User: The target's chain ends in a phenylalanine, an aromatic side chain at the site this nanobody faces. The target is an acetolactate synthase sequence from Rhodobacterales, possibly a single domain.

Target: MTAPDLSAQETAAVALPSGLVVNYLDRIDESPTWRYRYIAPALDEDAVDFAAVAEDMEVLCATHALPQLQHDGRSPERIIVSLMSEKLDFGVMSPEVRQFFESYRVEDNLCIWEVF

Starting nanobody: EVQLQASGGGLVQPGGSLRLSCAASGISDNSLLLSWYRQAPGKQREVVATIVSAGATSYQDSVEGRFTISRDMAKNTVYLQMNSLKPEDTAVYFCNALVRRNRGAEYWGQGTQVTVSS

How should I read the comparisons?

Model: All structures and binding changes here are computed by a model, not measured. Each design is compared with the reference, the best design so far. Numbering is sequential along each chain, with no antibody scheme, and mutations are always in the binder.

User: Binder S31, in CDR1, grazes target F116. R103, in CDR3, salt-bridges to target D44, hydrogen-bonds to the E96 backbone and lies against the like-charged R98. With S31Q/R103I, would the binder be poorer?

Model: No, it is predicted to be about as good, so the start remains the reference. I103 packs against target E96 and R98. Losing an attraction and a repulsion together may roughly balance out.

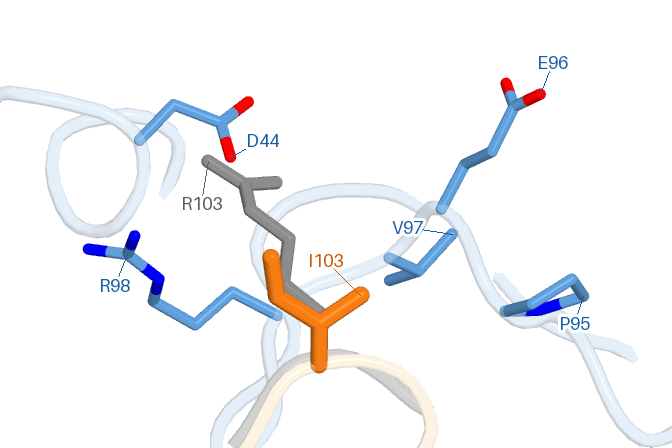
R103I near target D44, E96 and R98, with the old side chain gray, the new one orange and target residues blue. Dashes in these pictures mark polar contacts in a single prediction; the discussion ignores those that don't recur across predictions.

User: In CDR3, L98 packs against target F101 and F116, and Y107 against target M93. Should I expect L98K/Y107F to boost binding?

Model: No, expect a steep decline. The model finds no reliable pose, so the new contacts are unknown. Placing a charged lysine against two aromatic rings is a plausible cause, though both mutations arrive together.

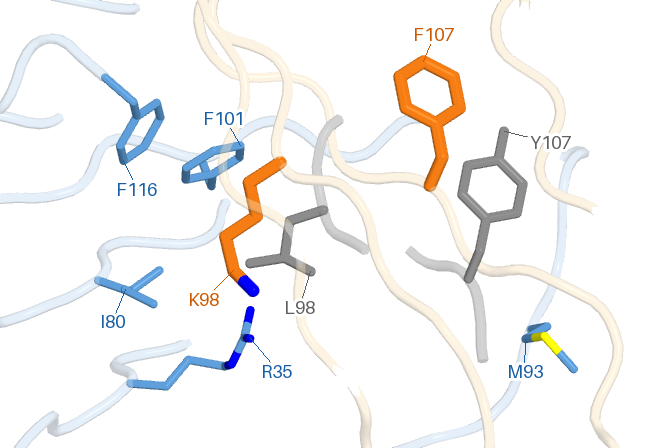
L98K/Y107F with target M93, F101 and F116.

User: Binder L32 brushes target F116, and A105 rests on target F101. Does L32G/A105H bind more tightly than the reference?

Model: No, predicted binding is weaker. H105 hardly reaches target F101, and binder R100 loses its backbone hydrogen bond to that residue. Histidine may fit poorly where alanine sat, or glycine may loosen CDR1.

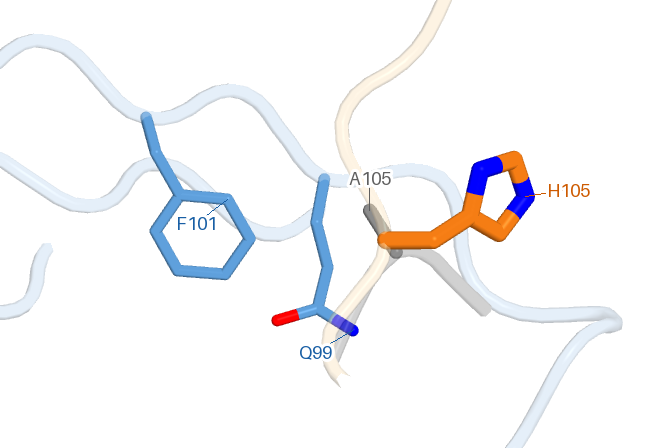
A105H beside target Q99 and F101.

User: V52, in CDR2, packs on target E114 and F116. Binder R100 pairs backbones with target F101, salt-bridges to E102 and leans on F116. Does V52I/R100A make the binder less effective?

Model: No, it is predicted to be equally effective. I52 keeps both contacts, while A100 keeps only target F116. The salt bridge seems dispensable, unless isoleucine is compensating.

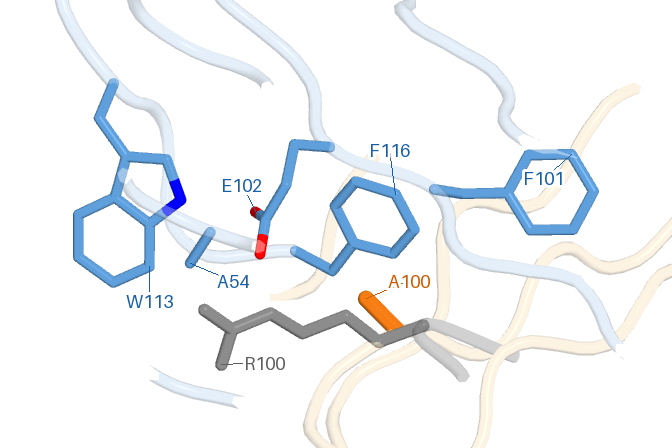
R100A with target F101, E102, W113 and F116.

User: Binder A54 skims target V115 and F116, and R101 packs on target F50 and F100. Is A54L/R101P enhancing, neutral or detrimental for affinity?

Model: Detrimental, the model predicts. L54 only skims target V115, and P101 makes no steady contact. Its neighbours R100 and N102 lose their backbone hydrogen bonds to the target, suggesting that proline's rigid ring distorts CDR3, though L54 may contribute.

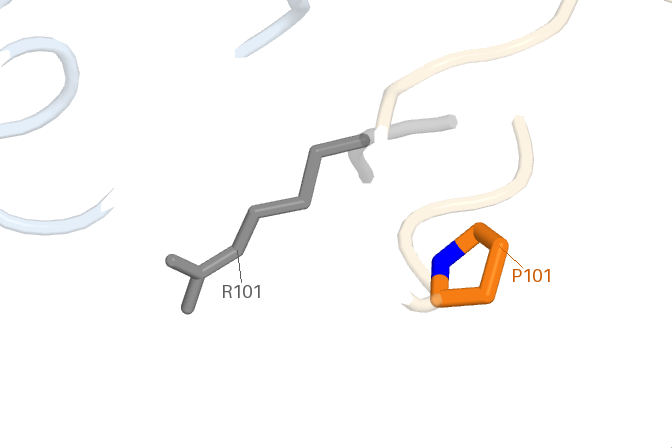
R101P, with the old binder laid onto the new pose and no target residue close enough to draw.

User: Binder L32 lightly touches target F116, and Y107 sits on target M93. Does L32Y/Y107F undermine what the reference does well?

Model: No, it keeps pace in the prediction. Y32 still only grazes the target, and F107 retains target M93, so the hydroxyl appears unnecessary. That points to L98K as the likelier cause of the earlier collapse.

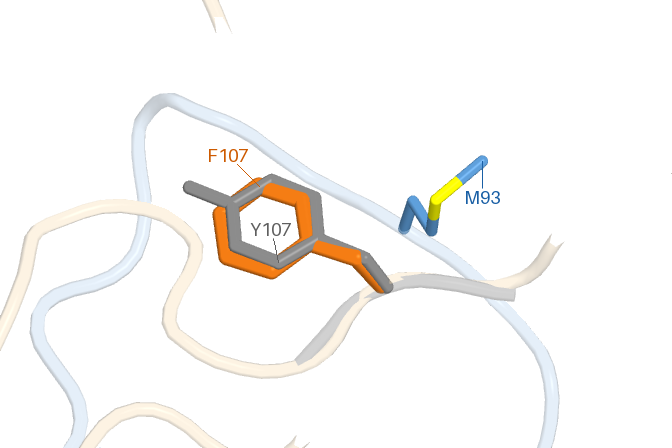
Y107F against target M93.

User: Binder G104 makes a backbone hydrogen bond with target V97, and A105 packs on target F101. Suppose G104K/A105V were present: would binding suffer?

Model: Yes, predicted binding is far poorer, with no trustworthy pose to inspect. This stretch of CDR3 may lack room for larger side chains, or need a backbone shape that glycine allows.

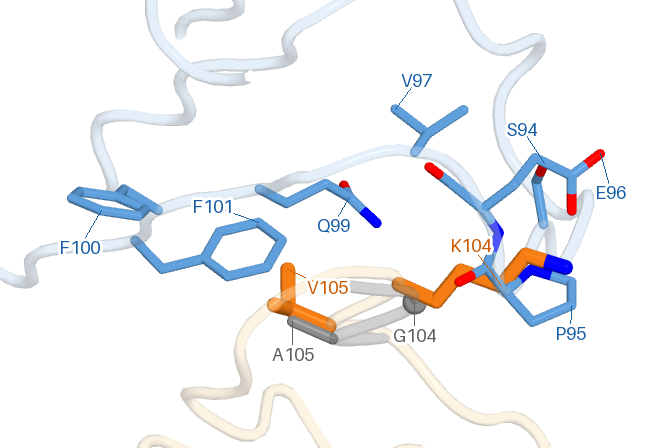
G104K/A105V laid onto the earlier design's pose, near target V97, Q99 and F101.

User: Binder V99 grazes target F101 and F116, while R101 lies on target F50 and F100. Should I expect a boost from V99I/R101V?

Model: No, expect no change. I99 stays marginal, and V101 packs against the same two rings as arginine. The charge there seems unnecessary, so the proline design probably suffered for another reason.

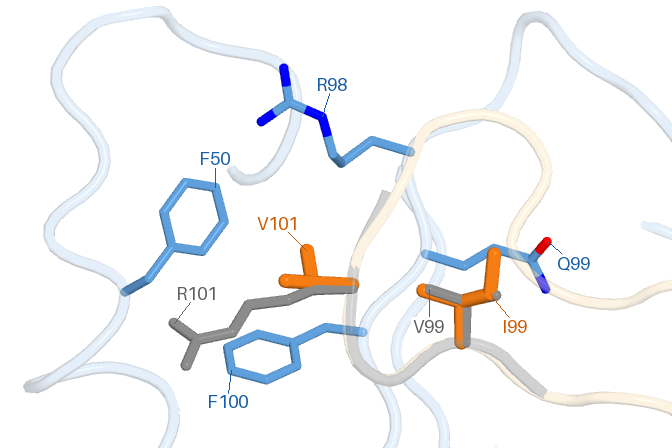
V99I/R101V with target F50, Q99 and F100.

User: Binder S31 and L32 both just reach target F116. Does S31N/L32K bind more tightly?

Model: No, modelled binding is essentially unchanged. Both new residues still only brush that ring. Lysine is probably tolerated because this position lies at the rim, where water can reach it.

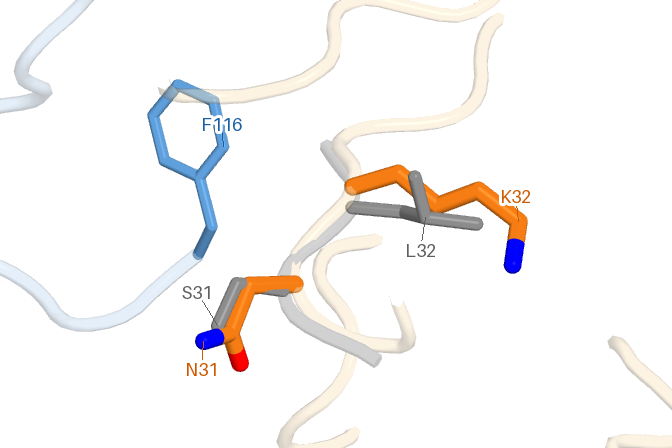
S31N/L32K beside target F116.

User: In CDR2, V52 packs on target E114 and F116, and A54 skims target V115 and F116. Does V52I/A54V render the binder less effective?

Model: No, it is predicted to be more effective, and it becomes the reference. I52 keeps the same partners, V54 grazes only target V115, and binder S53 loses a hydrogen bond to the target F116 backbone. These contacts do not explain the gain, and neither mutation appears alone.

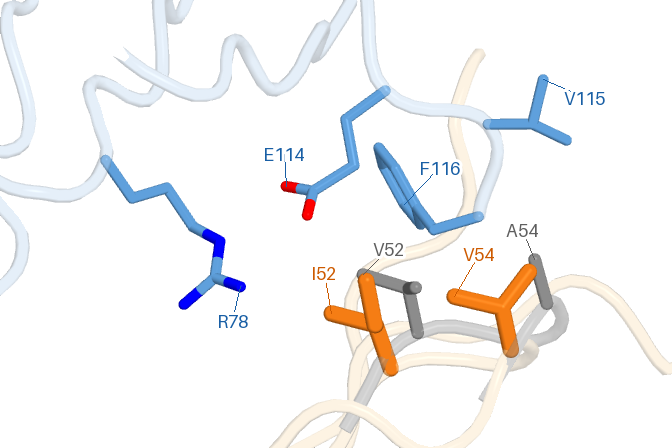
V52I/A54V near target E114, V115 and F116.

User: Binder L33 packs on target I80 and F116. R100 now touches target W113 as well as F101, E102 and F116, and R101 lies on target F50 and F100. How would you classify the effect of L33M/R100L/R101G on affinity?

Model: Enhancing, by prediction, so all three carry forward. M33 keeps both contacts, and L100 packs on target F101 and F116. G101 takes over the backbone hydrogen bond with target F101, while binder N102 now packs on target F50 and F100. Glycine may let the loop resettle with leucine against the aromatic rings, but the credit cannot be divided.

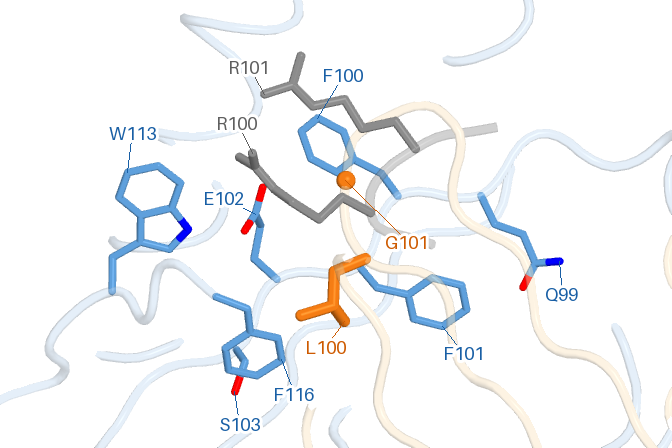
R100L/R101G with target F100, F101, E102 and F116.

User: Binder L32 brushes target F116, and N102 sits against target F50 and F100. Does L32I/N102L undermine the new reference?

Model: No, it builds on it in the model and becomes the reference. I32 remains marginal, L102 packs on target F50, and binder E106 gains packing on target F101. Leucine plausibly suits an aromatic surface better than a polar amide does, although I32 could contribute.

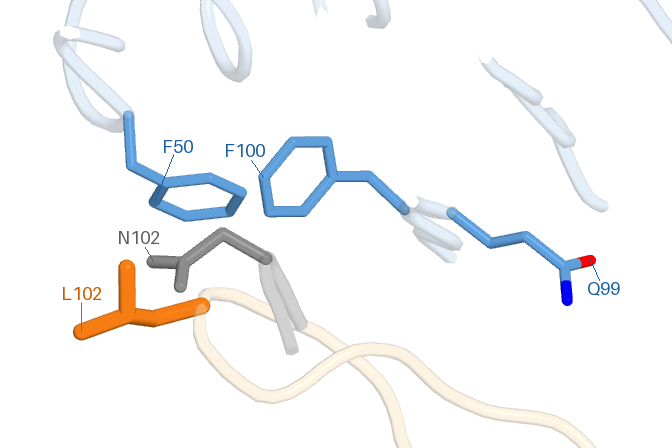
N102L near target F50, Q99 and F100.

User: Binder M33 packs on target I80 and F116, and G104 now skims target Q99, F100 and F101. Would M33Y/G104V make a poorer binder?

Model: Yes, a far poorer one is predicted, and the pose shifts. Y33 hydrogen-bonds to target R78 and E114 instead, and V104 packs on target F101 and E102. Binder I52 loses target F116, and L98 loses target F101. Added bulk at either position may push the binder off its hydrophobic contacts.

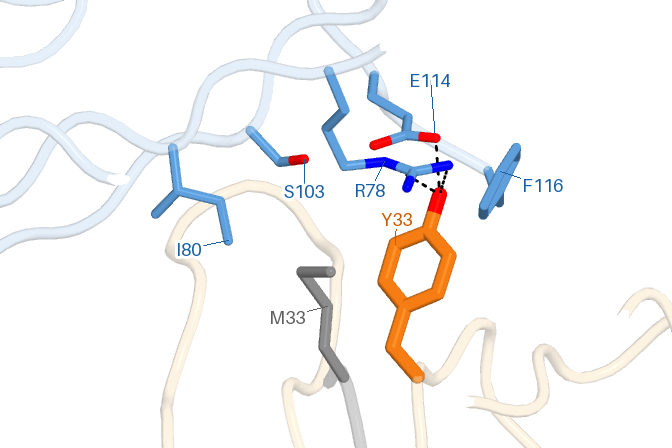
M33Y with target R78, I80, E114 and F116.

User: Binder S31 and I32 each graze target F116. Should I expect S31M/I32V to boost binding?

Model: No, expect about the same binding. M31 and V32 touch that ring just as lightly, consistent with both positions being peripheral.

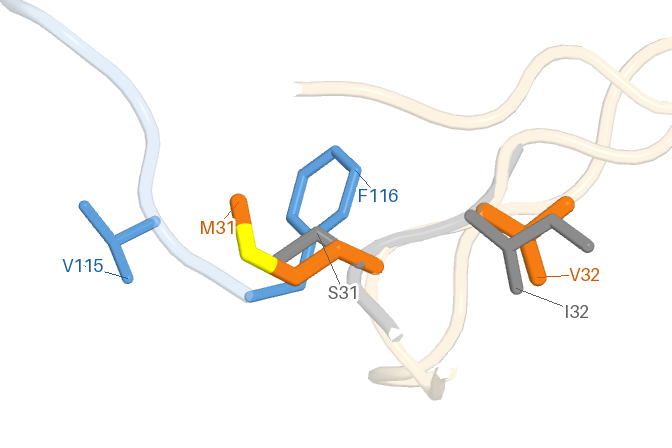
S31M/I32V near target V115 and F116.

User: Binder L98 packs on target I80 and F101, while G104 skims target Q99 through F101. Does L98F/G104E bind more tightly than the reference?

Model: No, predicted binding is much weaker. F98 trades target I80 for R35, and E104 meets target F50 while approaching the like-charged E102. Binder G101 loses its backbone hydrogen bond, and L102 leaves target F50. Every design replacing G104 fares badly, suggesting a need for glycine, but each carries a second mutation.

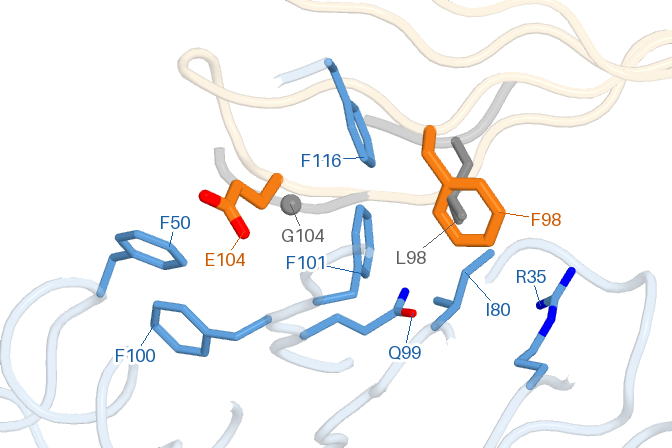
L98F/G104E with target R35, F50, I80 and F101.

User: Binder M33 touches target I80 and F116, L100 touches target F101 and F116, and L102 touches target F50. Does M33L/L100R/L102P make the binder less effective?

Model: Yes, much less effective in the prediction. R100 regains the salt bridge to target E102, and P102 packs on target F50 and F100. However, binder L33 and L98 both lose target I80. Two mutations restore starting residues, so the drop may reflect undone packing, proline's constraint on the loop, or both.

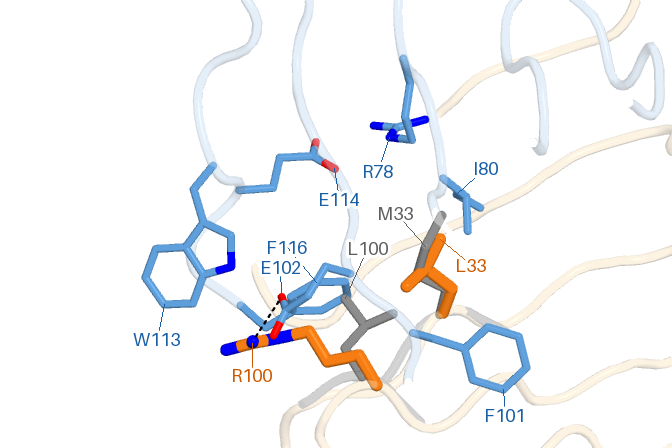
M33L/L100R with target I80, F101, E102 and F116.

User: Binder L100 rests on target F101 and F116, and L102 on target F50. Is L100F/L102V enhancing, neutral or detrimental?

Model: Neutral for predicted affinity, so the reference stays. The binder's new phenylalanine also reaches target I80, E102 and S103, and V102 keeps target F50. The wider contact brings no net gain, perhaps because leucine already suffices or the smaller valine offsets it.

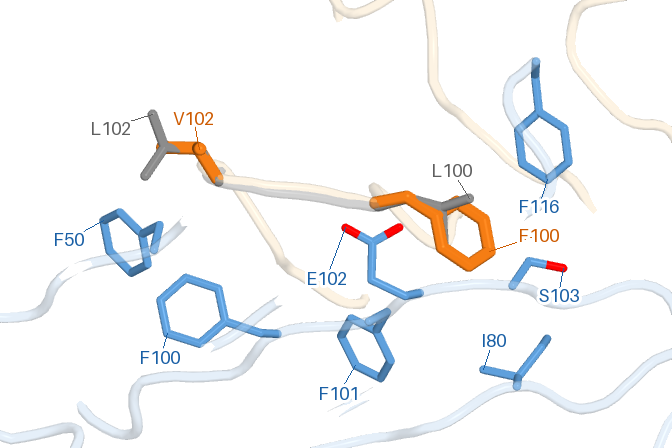
L100F/L102V with target F50, I80, F101 and F116.

User: Which design is best overall?

Model: The one carrying L32I/L33M/V52I/A54V/R100L/R101G/N102L. It is predicted to bind far better than the start, with a confidently modelled interface.

Final nanobody: EVQLQASGGGLVQPGGSLRLSCAASGISDNSIMLSWYRQAPGKQREVVATIISVGATSYQDSVEGRFTISRDMAKNTVYLQMNSLKPEDTAVYFCNALVLGLRGAEYWGQGTQVTVSS

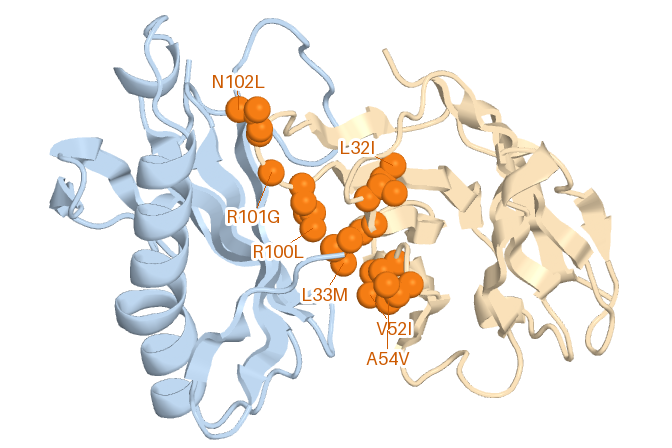
The final complex, with the target pale blue, the binder pale orange and side chains that differ from the start as orange spheres.

User: What does this target want from a binder?

Model: The predictions favor hydrophobic cover for target I80, F101 and F116, supplied by binder M33, I52, L98 and L100. Binder position 100 also accepts phenylalanine, and position 102 suits leucine or valine against target F50. Between them, G101 pairs backbones with target F101.

A second patch sets binder Y107, where phenylalanine also serves, on target M93, and W108 on target F90, G91 and M93. Binder Y37 hydrogen-bonds to target E30 and R35, and E106 salt-bridges to R35. No design varies Y37, E106 or W108, so their importance is inferred from contacts alone. Binder positions 31 and 32 tolerate varied side chains, and the starting salt bridges from R100 and R103 appear expendable.

The predictions favor keeping binder G104, a small residue at 105 and leucine at 98. They disfavor designs with lysine or phenylalanine at 98, tyrosine at 33, or proline at 101 or 102, though each of these appears only alongside other mutations.